A nanobody against a UspA domain from Marinifilaceae

The target was a UspA domain-containing protein from Marinifilaceae, and the sequence used may represent a single domain of it. Its binding site lay mostly on helices, with strands and loops alongside, and mixed aromatic and aliphatic side chains with charged ones.

Target sequence: MSFKKQHILVLIQDIQSTSIAIKHAFTLAKLFKSGVAIACYPSKKNKANTSVNQYLAENINLQSIPYKIIELKNSKREPNLSIQELDAIFIVTQFPKGSLNHFLKRNAIFKWILEAKIPSILVTEQTNPDCEYKNIIVPIDNKRESKEKMIWASYFGRFNNAIIHLIAPNEKSEGYLRTIKATLLFTKKMFEQFTFEYKIVKTECQSKNINREAIKFSKNYNSDLIVLMSNRNPGWITSYSGPTQLKSILRKEQNPILFINPLKDYYLPCN

Starting nanobody: QVQLVESGGGLVQPGRSLRLSCAASGYGARILDKAWYRQAPGKQRELVASINFFGNTKYADSVKGRFTISRDNGKNTVYLQMNSLKPEDTAVYYCNVFFLNYWGQGTQVTVSS

In silico complex, binder last:
């Protein structure tokens, strides 16, 4: 029986600004029975003598979790080729609380997150380093790509017996309501083949506000992860507008965020 | 629309090997669990092997040790390596994406002297 070693990929520029991300990566690696790949992205403030190995030995319980440290040498390297070479499951990275605008606009790590074909788990300096990923918040919207959020959330239920909280809108439009119902039906059929618990939390809002409502719910509930997706459309013409909304959320949210770029599903054109 | 394209079937002598491929496209097909099923003449369709996105696999007892399911997430493709083929393995082999209940035309595998 062949076995392929998968990795949680941590992107860092220096160890001080990514310590929470490293702790989360090892927690996730334990949950998903994977290794950790720590990818050091070159920085102009390069602290070349700071050893990631020394930090890990002093601060992280590494027992039974394999890891490796790699250097990212080419800032223009295609991120999905590196993800494929590592067989990466999630990217984990830590965002600064201050200077977020400059980070989002200019940082090569953020460009990786925007282009990645796997989800990213985003943490900040305010995120609990000892998160157990037991309560997962998933806003339901009327976008056809939204089912991918449920697929990724299901793995937390399957591997960690997490409770999945589906935050559902109250749509009045027949077309939007049909889409919400279809997404919930898909989700129920998938989740009920497993043993983890899930809950549907009905709201009074429409899909356009559901991410905001999910953030409110997470603040008033003991949650461990919010699942979000960018607003990219999967057509012939693709525009990417996710950074503005993500920026607003990251300024307010303390819980980890699972951020999903919508994949271009390989489908036939409508014409 | 979900599309599944199976390939790699054929006629082969006992003891030989074949490798089946399934290219999947469409919503959710990349990250959902995938499986190979087979159906011999006059019999019910049966699960042969399955694999999830994280590489966890499951095999029917009748193929364990001889067949290997694998995936290439970059190509959204699942493979079934079939070694030490027996006449009892003769069937139409189908690729399936769990929870989508979609079945293509399948690929015929015939093992005979």
């Amino acid at each position: 029986m062949s076995f392929k070693k998968q990795h949680i990929l941590v992107l860092i520029q220096d160890i001080q600004s990514t310590s929470i991300a490293i702790k989360h990566a090892f927690t996730l690696a334990k949950l998903f029975k994977s290794g950790v790949a720590i990818a050091c992205y070159p920085s102009k403030k390069n602290k070349a003598n700071t050893s990631v190995n020394q930090y890990l030995a002093e601060n992280i319980n590494l027992q039974s979790i394999p890891y490796k440290i790699i250097e990212l040498k080419n800032s223009k390297r295609e991120p999905n080729l590196s993800i494929q070479e590592l067989d990466a499951i999630f990217i984990v990275t830590q965002f600064p609380k201050g200077s977020l605008n400059h980070f989002l606009k200019r940082n090569a790590i953020f460009k990786w997150i925007l282009e990645a074909k796997i989800p990213s788990i985003l943490v900040t300096e305010q995120t609990n380093p000892d998160c157990e990923y037991k309560n997962i918040i998933v806003p339901i919207d009327n976008k056809r790509e939204s089912k991918e959020k449920m697929i990724w959330a299901s793995y937390f239920g399957r591997f960690n017996n997490a409770i999945i909280h589906l935050i559902a809108p109250n749509e009045k439009s027949e077309g939007y309501l049909r889409t919400i119902k279809a997404t919930l039906l898909f989700t129920k059929k998938m989740f009920e083949q497993f043993t983890f618990e899930y809950k549907i939390v009905k709201t009074e809002c429409q899909s356009k506000n559901i991410n905001r409502e999910a953030i409110k719910f997470s603040k008033n509930y003991n949650s461990d992860l919010i699942v979000l997706m960018s607003n990219r459309n999967p057509g012939w013409i693709t525009s990417y507008s996710g950074p503005t909304q993500l920026k607003s959320i990251l300024r307010k949210e303390q819980n980890p965020i699972l951020f999903i770029n919508p994949l271009k599903d390989y489908y036939l054109p409508c014409n | 629309q979900v599309q599944l394209v199976e390939s790699g079937g054929g006629l082969v002598q006992p003891g030989r090997s074949l490798r089946l491929s399934c290219a999947a496209s469409g919503y959710g097909a990349r990250i959902l669990d995938k499986a190979w099923y087979r159906q011999a003449p006059g019999k019910q369709r049966e699960l042969v092997a399955s694999i999830n996105f994280f590489g966890n696999t499951k095999y029917a007892d009748s193929v364990k040790g001889r067949f290997t399911i694998s995936r290439d997430n970059g190509k959204n493709t699942v493979y079934l390596q079939m070694n030490s083929l027996k006449p009892e393995d003769t069937a139409v082999y189908y690729c399936n994406v769990f929870f989508l209940n979609y079945w293509g035309q399948g690929t015929q595998v015939t093992v005979s002297s």

Residues are numbered sequentially along each chain, not by an antibody scheme. All structures and changes in binding described here are predictions, and none was measured.

At the start, the nanobody's CDR1 lay along the target's stretch from E145 to R158, CDR2 reached F32, I89, Y155 and F159, and CDR3 met M190, Q193 and F194. Each trial altered the working design, the best so far, and was compared with it. Swapped residues always belong to the nanobody, and the partners they touch belong to the target.

Trial 1 made the swap R30T in CDR1, where arginine hydrogen-bonded to the backbone of K117 and rested against L263. Predicted affinity was lower. Threonine only grazed L263, the pose shifted, and the nanobody's F99 lost contact with F194. The short side chain probably could not span the distance that arginine had covered.

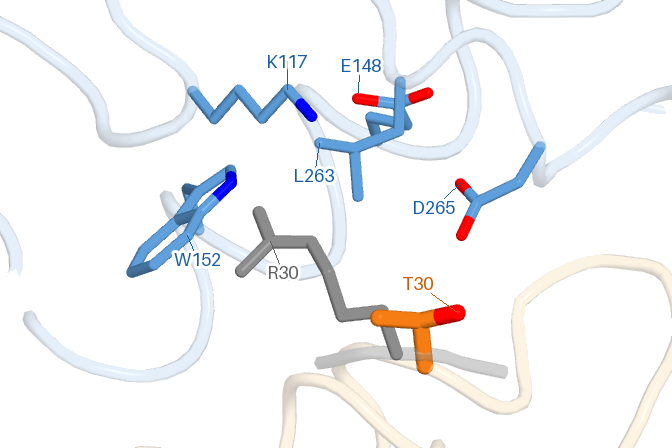
R30T with the target's K117, E148, W152, L263 and D265, the old side chain in gray, the new one in orange and target residues in blue. In every panel, a dashed line is a polar contact in that particular model; the description keeps to bonds found in a majority of the models.

Trial 2 tested L32P, replacing a CDR1 leucine that packed against I151. This gave lower predicted affinity. Proline just brushed Y155 in a shifted pose. The nanobody's R30 and N73 found new hydrogen bonds, but its I31 lost both its packing on E148 and W152 and its backbone hydrogen bond to Y155. Proline restricts the backbone and probably distorted the loop around that neighbor.

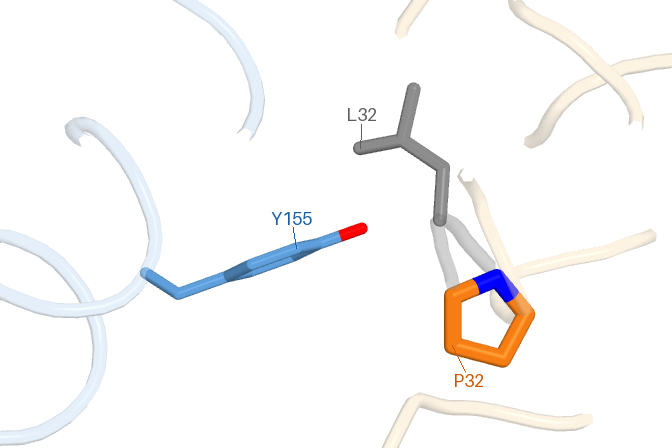
L32P near the target's Y155, with the old binder laid onto the new pose.

Trial 3 combined G28S/Y59T. The CDR1 glycine lightly touched I151, and the CDR2 tyrosine had no steady partner. Predicted affinity was about the same. The pose moved, leaving serine at the fringe of Y266 and L268, while threonine made no lasting contact. The nanobody's N73 gained a hydrogen bond to D87 and its F53 lost packing on Y155, changes that may have offset each other.

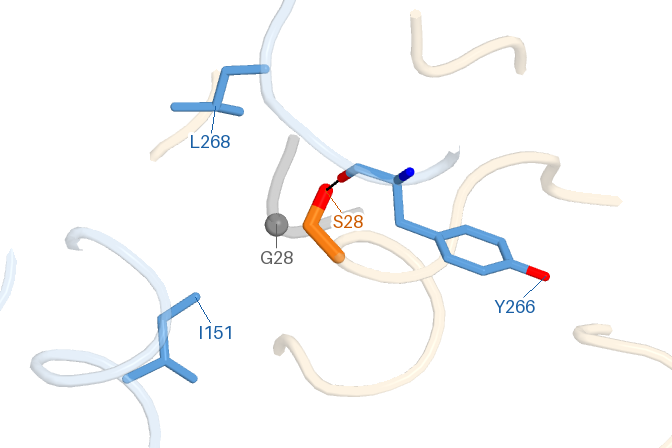
G28S with the target's I151, Y266 and L268.

Trial 4 introduced G26L at a CDR1 glycine that skimmed Y266. There was little change in predicted affinity. In a shifted pose, leucine lay against Y266, Y267 and P269, and the nanobody's Y27 reached L263. These target residues sit near the end of the chain, which may be too mobile to reward extra packing.

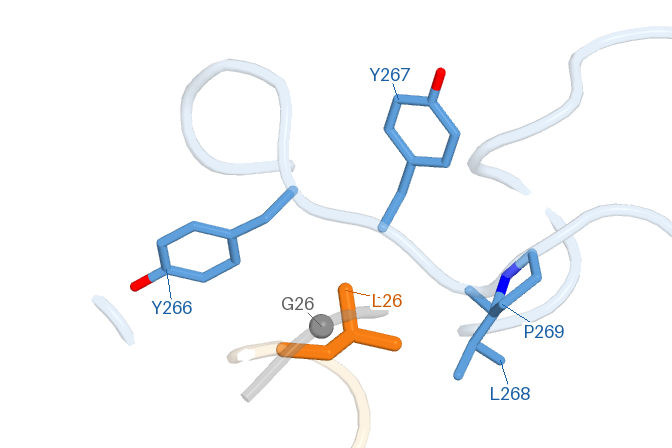
G26L with the target's Y266, Y267, L268 and P269, the old binder overlaid on the new pose.

Trial 5 returned to the leucine beside I151 with L32F. Predicted affinity held steady. The phenylalanine kept I151 and also reached M190. The position apparently had room for a larger hydrophobic side chain, though no need for one.

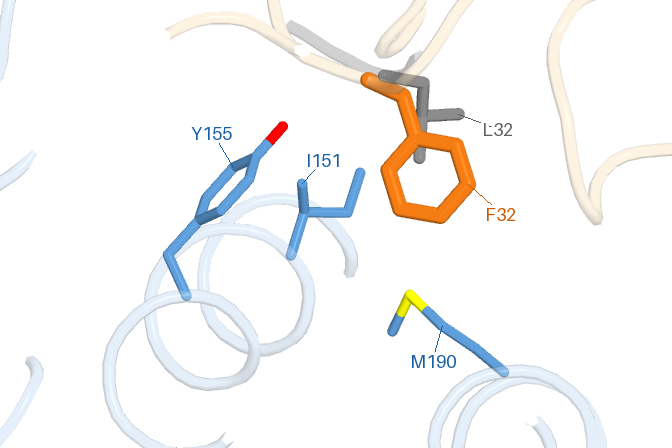
L32F with the target's I151, Y155 and M190.

In trial 6, D33I replaced a CDR1 aspartate that hydrogen-bonded to Y155 and formed a salt bridge with R158. Predicted affinity was far lower, and the complex could no longer be modelled with confidence. Isoleucine offers neither a charge nor a hydrogen-bonding side chain, so the swap probably removed a polar anchor that held the loop on the helix.

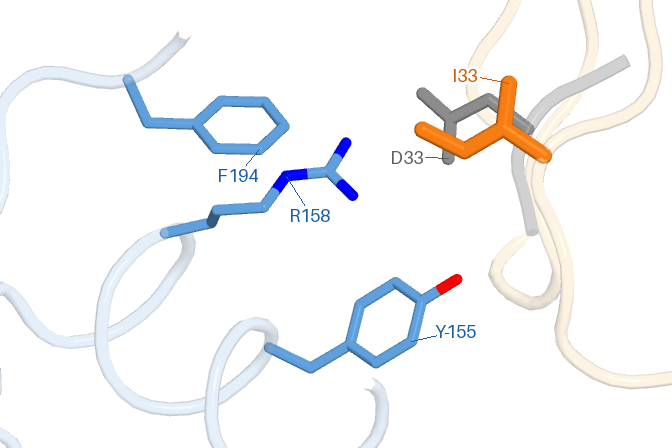
D33I with the target's Y155, R158 and F194.

Trial 7 tried F99Q in CDR3, where the ring lay against M190, Q193 and F194. This left predicted affinity roughly unchanged. Glutamine still packed on M190 and F194 and made a backbone hydrogen bond to Q193, while the nanobody's F53 lost its bond to Q6. A long polar side chain could apparently cover this patch about as well as a ring.

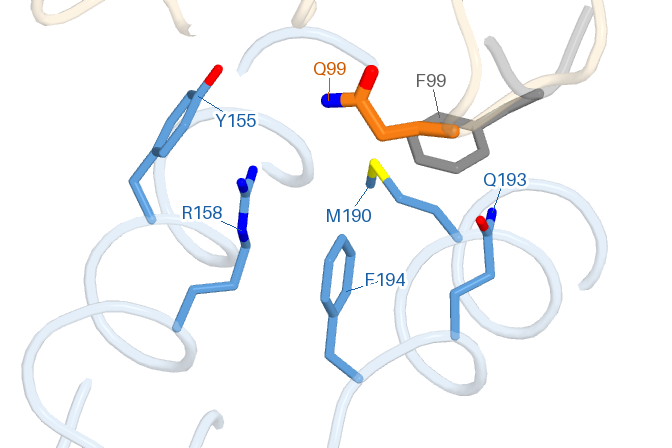
F99Q with the target's Y155, R158, M190, Q193 and F194.

Trial 8 made G55K in CDR2, at a glycine in slight contact with Q6. Predicted affinity was higher, and the swap entered the working design. Lysine lay along Q6 and formed a salt bridge with D87, and the nanobody's Y27 picked up R144. The likely benefit was a side chain long enough to pack on one residue while carrying a complementary charge to another.

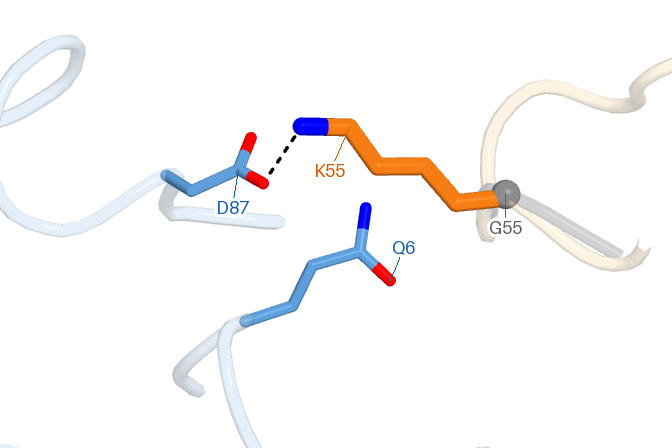
G55K with the target's Q6 and D87.

Trial 9 tested I31N, at the CDR1 isoleucine that packed on E148, I151 and W152 and hydrogen-bonded to Y155 through the backbone. The variant had lower predicted affinity. Asparagine kept all those partners. Elsewhere, the nanobody's N52 gained packing on Y155 and its S25 lost a hydrogen bond to the backbone of Y266. Chemistry was the likelier cause, since an amide gives up favorable contact with water when pressed against isoleucine and tryptophan.

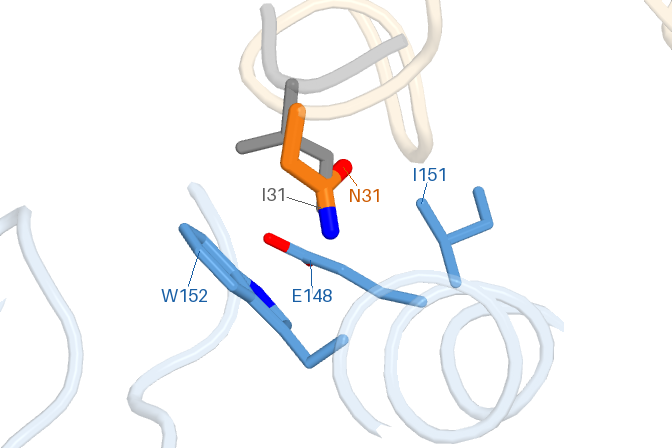
I31N with the target's E148, I151 and W152.

Trial 10 applied N56T to a CDR2 asparagine resting on F159. Predicted affinity came out higher, and threonine was carried forward. It made only glancing contact with F159, and the nanobody's R30 lost a salt bridge to E148. The nanobody's N52 and S25 changed just as they had in trial 9, which had the opposite outcome. The contacts do not explain this gain.

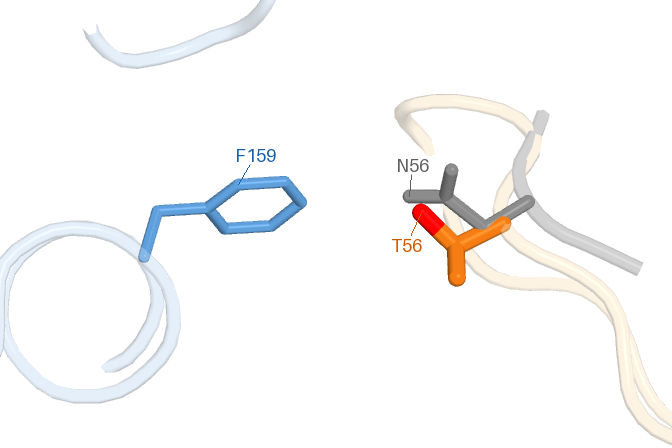
N56T beside the target's F159.

Trial 11 introduced F53K in CDR2. The phenylalanine packed against I89, W152 and Y155, with backbone hydrogen bonds to Q6 and Y155. The result was much lower predicted affinity. Lysine still touched W152 and Y155 and kept the bond to Q6, but lost I89 and the bond to Y155. A flexible, charged chain was probably a poor substitute for a flat ring among these hydrophobic residues.

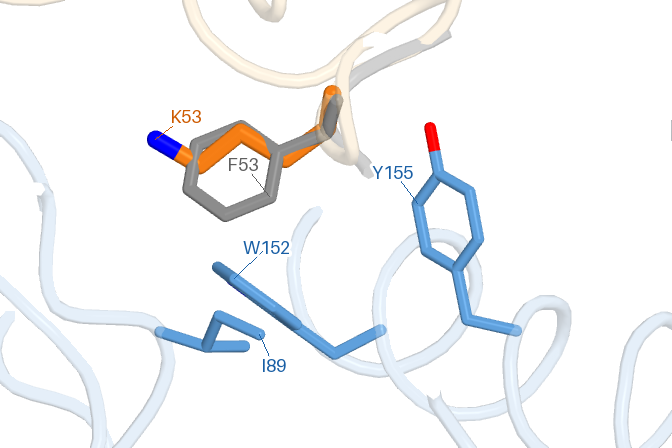
F53K with the target's I89, W152 and Y155.

Trial 12 made G28E, at a glycine that now grazed both I151 and Y266. Predicted affinity scarcely moved. Glutamate packed on I151 without forming a salt bridge, and the nanobody's I31 reached L263. Any benefit from the packing may have been cancelled by placing a charge beside a nonpolar residue.

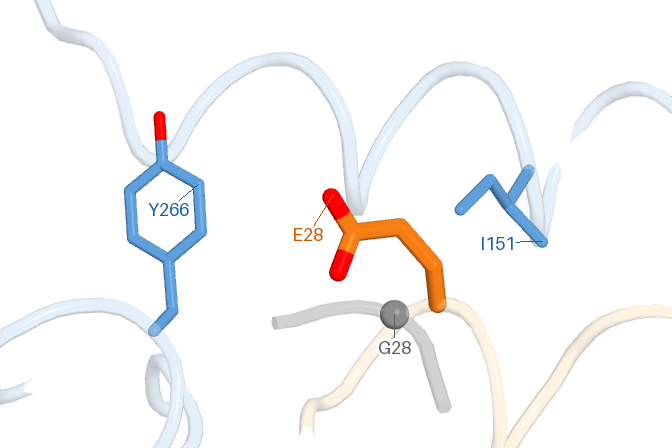
G28E with the target's I151 and Y266.

Trial 13 tried F53V on the ring that lay against I89, W152 and Y155. Predicted affinity was far lower. Valine touched the same side chains and kept the backbone bond to Y155, but lost the one to Q6. New contacts from the nanobody's R30 to E148 and L100 to F186 did not compensate. Taken with the lysine variant, this suggested that the position needed the size and shape of the ring, and that hydrophobicity alone was not enough.

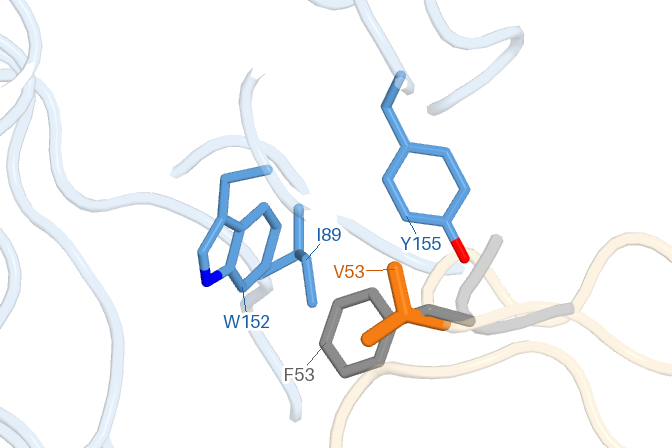
F53V with the target's I89, W152 and Y155.

Trial 14 tested F54W at the neighboring ring, which sat among the target's F32, I89, F90, Y155 and F159. Here predicted affinity was much lower. Tryptophan gained W152 but left F159, and the nanobody's F53 lost both I89 and its backbone bond to Q6. The larger ring probably overfilled the pocket and displaced its neighbor.

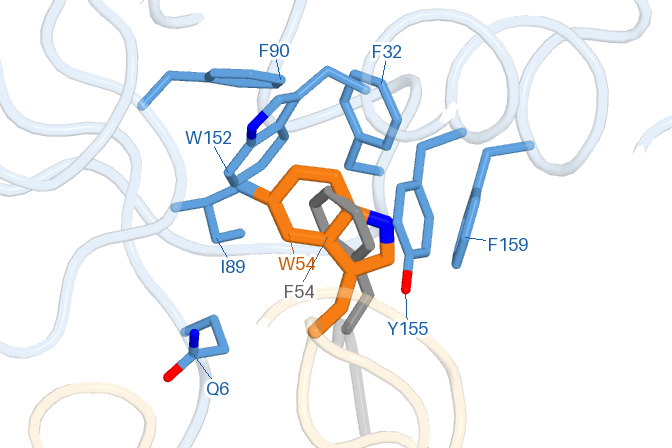
F54W with the target's Q6, F32, I89, F90, W152, Y155 and F159.

Trial 15 paired G28L/L100I. The CDR1 glycine was in marginal contact with I151 and Y266, as was the CDR3 leucine with F186. Together the swaps gave higher predicted affinity, and both joined the working design. The new leucine packed on K147 and I151, isoleucine settled against F186, and the nanobody's F54 reached W152. Closer nonpolar packing was a plausible cause, consistent with the lack of gain from serine or glutamate at position 28. Neither swap was tested alone, however, so the credit cannot be divided.

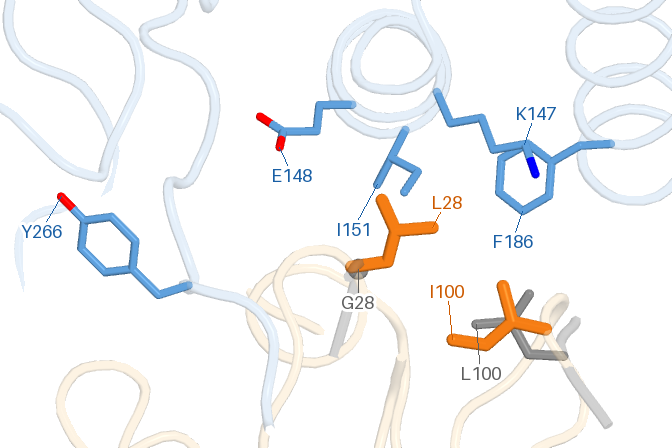
G28L/L100I with the target's K147, E148, I151, F186 and Y266.

Trial 16 made T56S, at the threonine that brushed F159. Predicted affinity was essentially unchanged, and the working design kept threonine. Serine touched F159 just as lightly, suggesting that the extra methyl group mattered little.

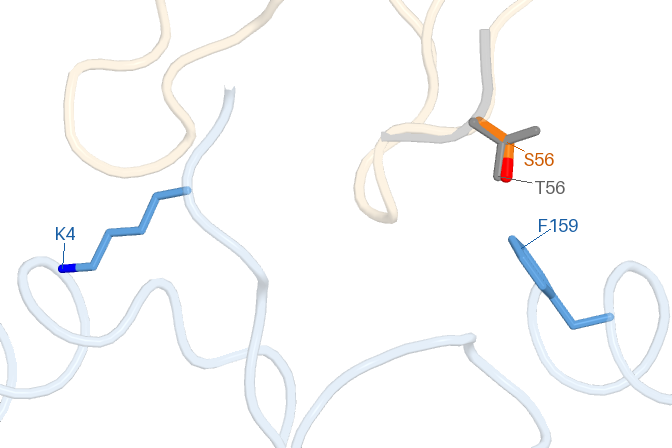
T56S with the target's K4 and F159.

The best design overall was therefore the one from trial 15, carrying G28L/G55K/N56T/L100I. Its predicted affinity was far higher than that of the starting nanobody, and its interface was modelled with confidence.

Final nanobody: QVQLVESGGGLVQPGRSLRLSCAASGYLARILDKAWYRQAPGKQRELVASINFFKTTKYADSVKGRFTISRDNGKNTVYLQMNSLKPEDTAVYYCNVFFINYWGQGTQVTVSS

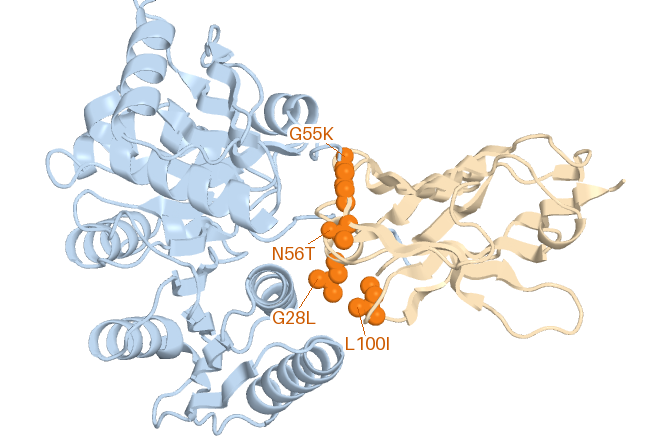
The whole final complex, with the target in pale blue, the nanobody in pale orange and the side chains that differ from the start as orange spheres.

For this target, the predictions favor a hydrophobic center with well-placed charges around it. The center needs phenylalanine at nanobody positions 53 and 54, against the target's I89, W152, Y155 and F159, and a nonpolar residue such as I31 against I151 and W152. Around it, the nanobody does best with D33 facing Y155 and R158, K55 reaching D87, and the long R30 extending to L263. A small hydroxyl side chain suits position 56, and L28 with I100 is favored as a pair. Positions 26 and 99 tolerate substitution, and position 32 accepts leucine or phenylalanine. The swaps to avoid are those that shorten R30, make position 31 polar, put proline at 32, remove the acid at 33, take the ring from 53 or enlarge the ring at 54.